The target was a bacterial N-acetyltransferase, or possibly one domain of it. Its binding site spanned several strands and the helices and loops around them.

Target sequence: MTLQDYRVQTDAELSTRVVDYRNHREIEQLITHGWRYVGGQCWVTSSPESEESDSTGRKTFLPRLSESCICGDGLVLTYPVLEDITGLYANEFDDEVQRHSIFPPASSAALESRIVGAYAGWRLGDSTFLVGRRDFNGVALTTLSVRRLGPPGVLDVGYSTMSAYRGNGYAAHTLRLFTQWVFNAFSVQRIELGIKPGNAASVSTALKAGYHLESVRRSRLRNADGSFDDEHSYVALKDDHIRAWRYQP

The starting design, a helical minibinder of 94 residues: MKKKEKKKKNRKILKKILKKLEKKQKKYFKEGDVSSFIEVSKVRVRIYAISGNKSKLYELLDYVEEEMKENKNNISFSDGLEFLKEYIQSKLYR

The two are predicted to dock like this:
């Protein structure tokens, strides 16, 4: 048994850095040098000097927002910041939000983890989120989740409007801005989203952003109480939105 | 010499981080904070995977599977534990 215990004793030597989640310049240097994000603003590498780009098979997920603006008509989409926690946490207890969750309301600690990891998720992950606001320092009005669930070139999205700001078209505007941006700024061919039957507000949002009903997936959505609902799958295709984008001033 | 000192420092820093994460994981689980439990557990999994510590990955997998049996009637916890199990397995079988 001592020999078996000894065989697992050789961990790889990890260099560790803690980097402020807002320091995108330093984070990009870590990405370039093959450092890996583990969470909590913490980055590690086993070989800080062995590979200039150790991301073989791992490509950046999405381009930096500083290289293109996701903005229009008084709305801007930004990475989340820790100052957003109060609004996001309050929204976790909203009845509509809870109806679609498979988990209890997220704690402030969980939201903090997601916020400080969102830039890394945007650049290197399969999942992240943005917030919509009136200006770069404004309160979060909307959230937009972005996930890579399918093959390259296909995204899955979700959206919500903070309860205090519903009924003003902010979700539709957020979704439209992102959709137009990603189709023109990145190699995305298709964006998918799913809606429960009877959610007229979400359907209206998808339609206003140029999405169309493609299919109904029976019993696809599992609710927090264990019950199931059908999923109405809406899609946007690049060719449809390139034409719409070209005709907007 | 400097190389040996750097290795000791890195192990000490990483060991402190892992101890803190394990403590948080147990705290969040006891409190029923599923979302924080999953977030902290994923950090542990990533560190073990990157360092090649398969023994710790198997240890964590055993823990998750044991808790799945004890929490099968709590849908939110069961779903979270199932996700974490699959996440650990994805790192073991790569």
């Amino acid at each position: 048994m001592t020999l078996q215990d000894y065989r697992v004793q050789t961990d790889a030597e990890l260099s560790t850095r803690v980097v402020d989640y807002r320091n995108h310049r330093e984070i990009e240097q870590l990405i370039t040098h093959g450092w890996r994000y583990v969470g909590g603003q913490c980055w590690v590498t086993s070989s800080p000097e062995s590979e200039e780009s150790d991301s073989t098979g791992r490509k950046t997920f999405l381009p930096r927002l500083s290289e293109s603006c996701i903005c229009g008509d008084g709305l801007v989409l930004t990475y989340p910041v820790l100052e957003d926690i109060t609004g996001l946490y309050a929204n976790e207890f909203d009845d509509e939000v809870q109806r679609h969750s498979i988990f209890p309301p997220a704690s402030s600690a969980a939201l903090e983890s997601r916020i400080v990891g969102a830039y890394a998720g945007w650049r290197l992950g399969d999942s992240t989120f943005l917030v919509g606001r009136r200006d770069f320092n404004g309160v979060a009005l909307t959230t937009l989740s972005v996930r890579r669930l399918g093959p390259p070139g296909v995204l899955d999205v979700g959206y919500s409007t903070m309860s205090a700001y519903r009924g003003n078209g902010y979700a539709a505007h957020t979704l439209r801005l992102f959709t137009q941006w990603v189709f023109n700024a990145f190699s995305v061919q298709r964006i998918e989203l799913g809606i429960k039957p009877g959610n007229a507000a979400s359907v209206s949002t998808a339609l206003k952003a140029g999405y169309h009903l493609e299919s109904v997936r029976r019993s696809r959505l599992r609710n927090a109480d264990g019950s199931f609902d059908d999923e109405h799958s809406y899609v946007a295709l690049k060719d449809d939105h390139i034409r719409a984008w070209r005709y907007q001033p | 010499m400097k190389k040996k000192e750097k290795k000791k420092k890195n192990r000490k820093i990483l060991k402190k981080i892992l101890k803190k994460l394990e403590k948080k994981q147990k705290k969040y689980f006891k409190e029923g904070d599923v979302s924080s439990f999953i977030e902290v557990s994923k950090v542990r999994v990533r560190i073990y995977a990157i360092s090649g510590n398969k023994s710790k990955l198997y240890e964590l997998l055993d823990y998750v599977e044991e808790e799945m049996k004890e929490n099968k009637n709590n849908i939110s916890f069961s779903d979270g534990l199932e996700f974490l199990k699959e996440y650990i397995q994805s790192k073991l079988y790569r």

All structures and outcomes here were computed, and none was tested experimentally.

At the start, binder helix 1 lay along target residues Glu13 to Thr16. Helix 2 ran from target Ser107 and Arg114, across Val38, to Leu14, and helix 4 reached target Pro104 and Arg222. Each new design was made from the best so far, the incumbent, and compared with it.

The first design combined Val43→Ile and Ile50→Ala, with little predicted consequence for complex formation. Both sat in helix 2. Ile43 rested on target Val38 and Gly39 as valine had, while Ala50 kept target Leu14 but no longer reached Arg36 or Val44. Binder Ser36 also lost a hydrogen bond. The bulk of Ile50 seemed dispensable, unless Ile43 compensated. The start remained the incumbent.

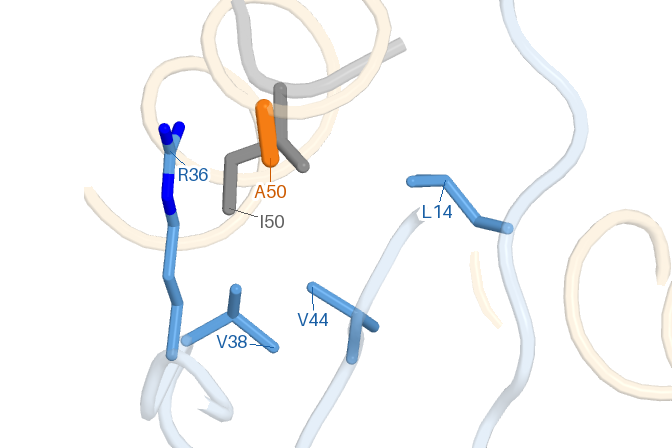
Ile50→Ala, with the old side chain gray, the new one orange, and target Leu14, Arg36, Val38 and Val44 blue. These views use one predicted model apiece and draw its polar contacts as dashes; the text follows the consensus of the predictions, so the two can differ.

Ser51→Val with Gly80→Lys made predicted binding far worse. Ser51, in helix 2, had leaned on target Leu14 and shared a backbone hydrogen bond with Ala12; Gly80, in helix 4, had no lasting contact. The variant could not be placed reliably. Branched valine may have crowded the target, or lysine may have disturbed the binder's fold.

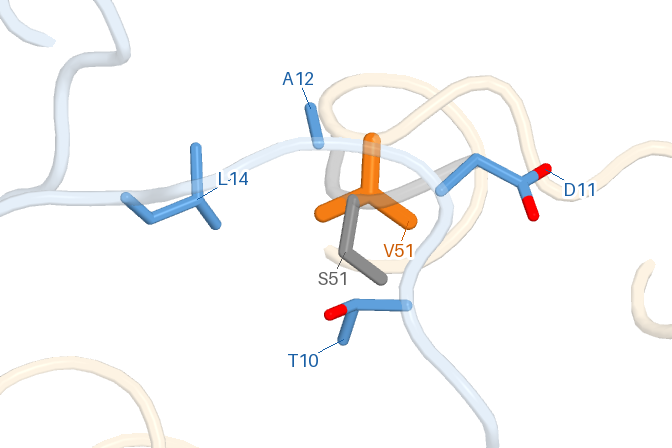
Ser51→Val beside target Thr10, Asp11, Ala12 and Leu14.

As for the Ser36→Asn, Ile50→Pro variant, it was predicted to bind far worse. No dependable arrangement emerged. Ser36 had hydrogen-bonded to target Ser107 and the Ala110 backbone, and Ile50 had covered target Leu14, Arg36 and Val44. Proline lacks a backbone NH and plausibly distorted helix 2, though asparagine could also have contributed.

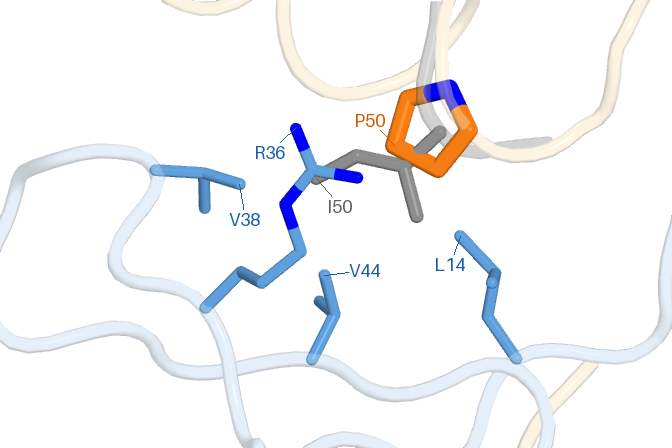
Ile50→Pro, superimposed on the earlier pose, with target Leu14, Arg36, Val38 and Val44.

For Tyr28→Arg and Ser76→Leu, the computed consequence was a loss of binding strength. Position 28, in helix 1, still only grazed target Ala109. Leu76, in helix 4, kept target Pro104 and added Ala224. Elsewhere, binder Leu14 replaced Ile13 against target Thr16, and Ser36 lost its hydrogen bonds, which perhaps outweighed the added packing.

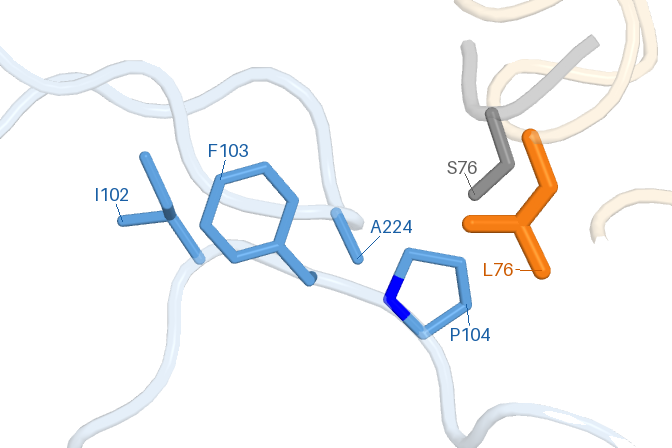
Ser76→Leu near target Ile102, Phe103, Pro104 and Ala224.

Asn10→Leu with Ile50→Gly weakened modelled binding. The binder sat differently: position 10, in helix 1, left target Ser15 for Arg36, while Gly50 gave up isoleucine's packing and merely brushed that arginine. Since alanine had been tolerated at 50, glycine's flexibility or the new leucine seemed likelier causes than lost bulk alone.

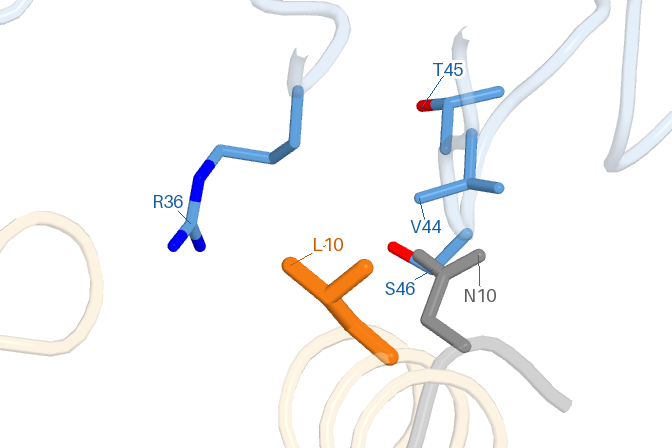
Asn10→Leu, with the old binder superimposed on the new pose, near target Arg36, Val44, Thr45 and Ser46.

The Ile17→Asp, Glu39→Leu design was expected to bind far worse. Its placement was too uncertain to read contacts from. Leucine removed the charge behind Glu39's salt bridge with target Arg114, and aspartate put a charge where Ile17, in helix 1, had lightly met target Thr16 and Cys42. Either could have been costly.

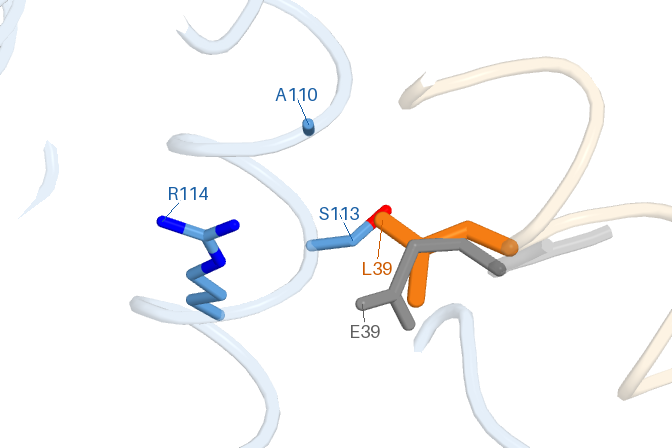
Glu39→Leu beside target Ala110, Ser113 and Arg114.

Tyr28→Met and Ser36→Tyr brought a predicted setback for complex formation. Met28 lost the faint contact with target Ala109. Tyr36 lay against target Ala109 and Ala110 but made none of serine's hydrogen bonds, suggesting that this spot suited a small polar side chain better than a ring.

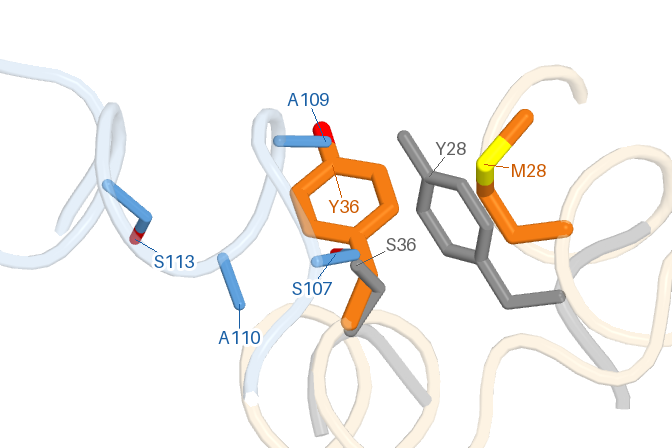
Ser36→Tyr and Tyr28→Met with target Ser107, Ala109, Ala110 and Ser113.

Ser35→Glu with Ser51→Ala made predicted binding better. In helix 2, Ser35 had touched target Ala106 and hydrogen-bonded to the Ser107 backbone. The longer, negative Glu35 lay against target Ala110 and took over the Arg114 salt bridge from binder Glu39. Ala51 preserved serine's contacts. The new charge pairing, alanine's preference for helices, or both may have helped. This design became the incumbent, and both mutations were carried forward.

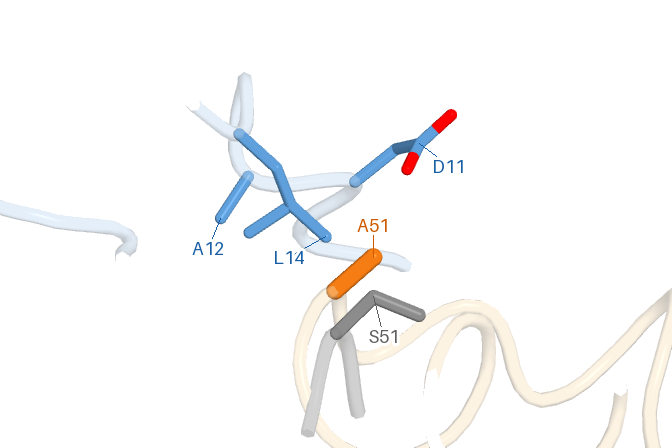
Ser51→Ala beside target Asp11, Ala12 and Leu14.

As for the Ala51→Ser, Ile75→Phe variant, it was predicted to bind worse. Ser51 added a hydrogen bond to target Asp11, and Phe75, in helix 4, pressed on target Arg222, Asp225 and Gly226, which isoleucine had only skimmed. Binder Asn10 gained a hydrogen bond to target Ser15, while binder Lys7 left target Glu13. Contacts mostly grew, so they did not explain the result.

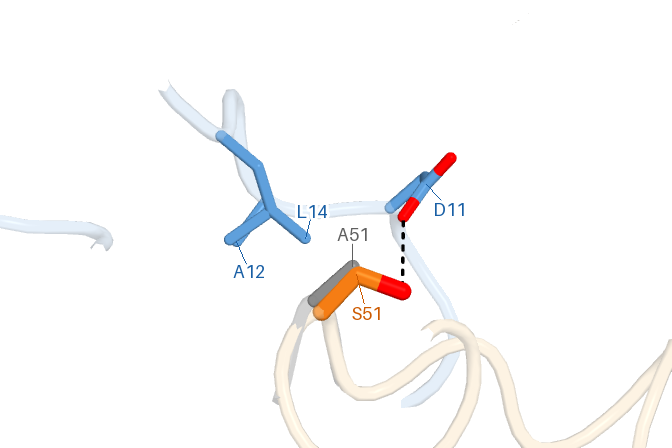
Ala51→Ser beside target Asp11, Ala12 and Leu14.

For Leu14→Arg and Tyr58→Phe, the computed consequence was a large loss. Binder Leu14, in helix 1, had rested on the target's own Leu14. Arginine kept that contact, hydrogen-bonded to its backbone and formed a salt bridge with target Asp11; binder Ile17 also gained packing. In helix 3, Phe58 lost tyrosine's contact with target Tyr6. That loss, or the cost of placing charge against a nonpolar patch, may have outweighed the new bonds.

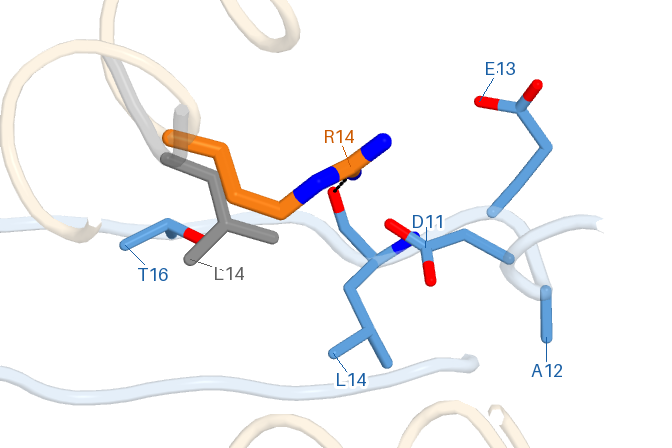
Binder Leu14→Arg with target Asp11, Ala12, Glu13, Leu14 and Thr16.

Arg11→Lys with Ala51→Leu made modelled binding far worse. No trustworthy complex was found. Arg11, in helix 1, had formed a salt bridge with target Glu13, and lysine at least kept the charge. Crowding at 51 seemed the likelier cause, echoing the valine design, although neither mutation was tried alone.

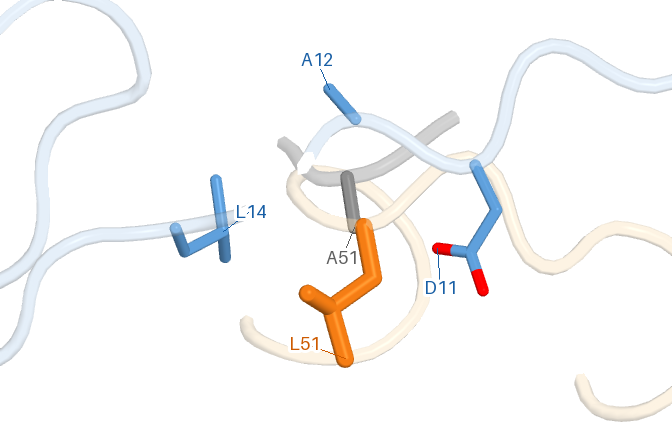
Ala51→Leu, superimposed on the earlier pose, with target Asp11, Ala12 and Leu14.

The Asn10→Phe, Arg11→His design was expected to bind worse. Phe10 settled against target Ser15, which asparagine had only brushed, but His11 scarcely reached target Glu13. Histidine is shorter than arginine and mostly neutral, so the lost salt bridge was a plausible cause.

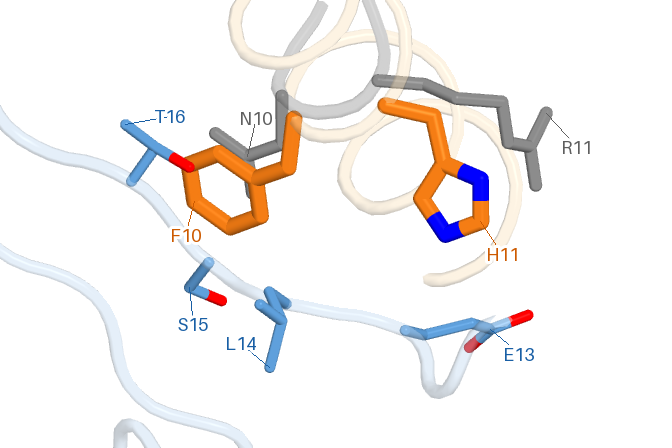
Asn10→Phe and Arg11→His along target Glu13, Leu14, Ser15 and Thr16.

Ser36→Ala and Ala51→Glu brought a predicted decline in complex formation. Lacking a hydroxyl, Ala36 lost the hydrogen bonds to target Ser107 and Ala110. Glu51 still met target Leu14 but lost the backbone bond to Ala12. Helix 2 was thus probably loosened at both ends.

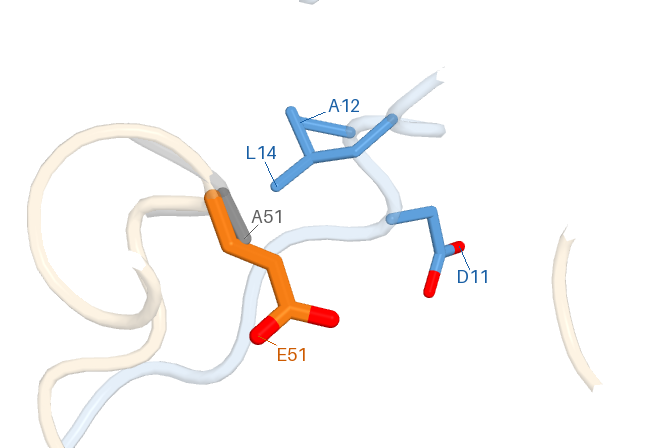
Ala51→Glu beside target Asp11, Ala12 and Leu14.

Asn10→Ser with Glu39→Tyr improved predicted binding. Where Asn10 had grazed target Leu14 and Ser15, Ser10 hydrogen-bonded to the Thr16 backbone. Glu39, by now without its salt bridge, had hardly touched target Ser113; Tyr39 lay against it and hydrogen-bonded to the target's Gly40 backbone. Binder Leu14 also gained contact with target Thr16. Each new hydroxyl seemed to have the reach its backbone partner required, though the credit could not be divided. This design became the incumbent.

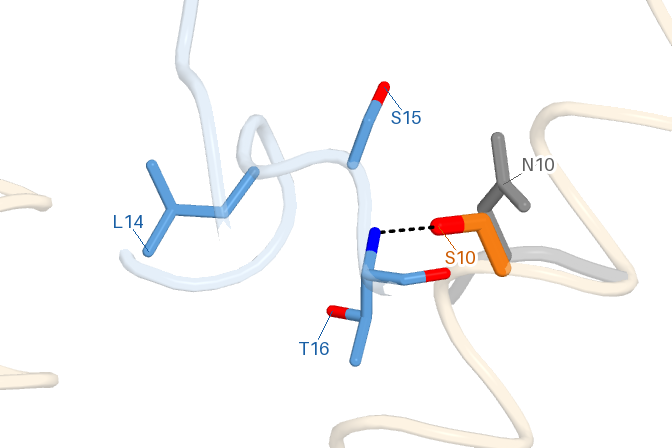
Asn10→Ser beside target Leu14, Ser15 and Thr16.

That design was the best overall. It carried Asn10→Ser, Ser35→Glu, Glu39→Tyr and Ser51→Ala, and was predicted to bind far better than the start, with a confidently modelled interface.

Final sequence: MKKKEKKKKSRKILKKILKKLEKKQKKYFKEGDVESFIYVSKVRVRIYAIAGNKSKLYELLDYVEEEMKENKNNISFSDGLEFLKEYIQSKLYR

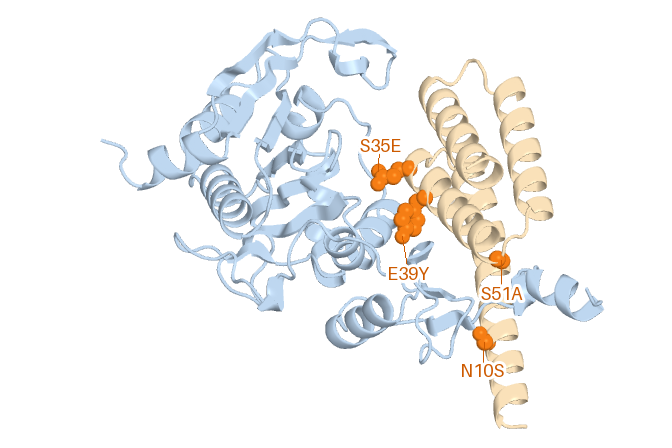
The whole final complex, with the target pale blue, the binder pale orange, and side chains differing from the start as orange spheres.

Because mutations came in pairs, the preferences of single positions remained inferences. The predictions favored an interface carried by helices 1 and 2, with nonpolar binder residues at 13, 14, 17, 43, 47 and 50 covering the surface around target Leu14, Thr16, Val38 and Cys42. Around it, they favored complementary charges: binder Arg11, Glu35 and Asp79 opposite target Glu13, Arg114 and Arg222, respectively. They also favored hydroxyl side chains able to reach the target's backbone, serine at 10 and 36 and tyrosine at 39, along with a small residue such as alanine at 51. They disfavored designs with larger side chains at 36 or 51, proline or glycine at 50, charge at 14 or 17, or the loss of Arg11 or the Ser36 hydroxyl.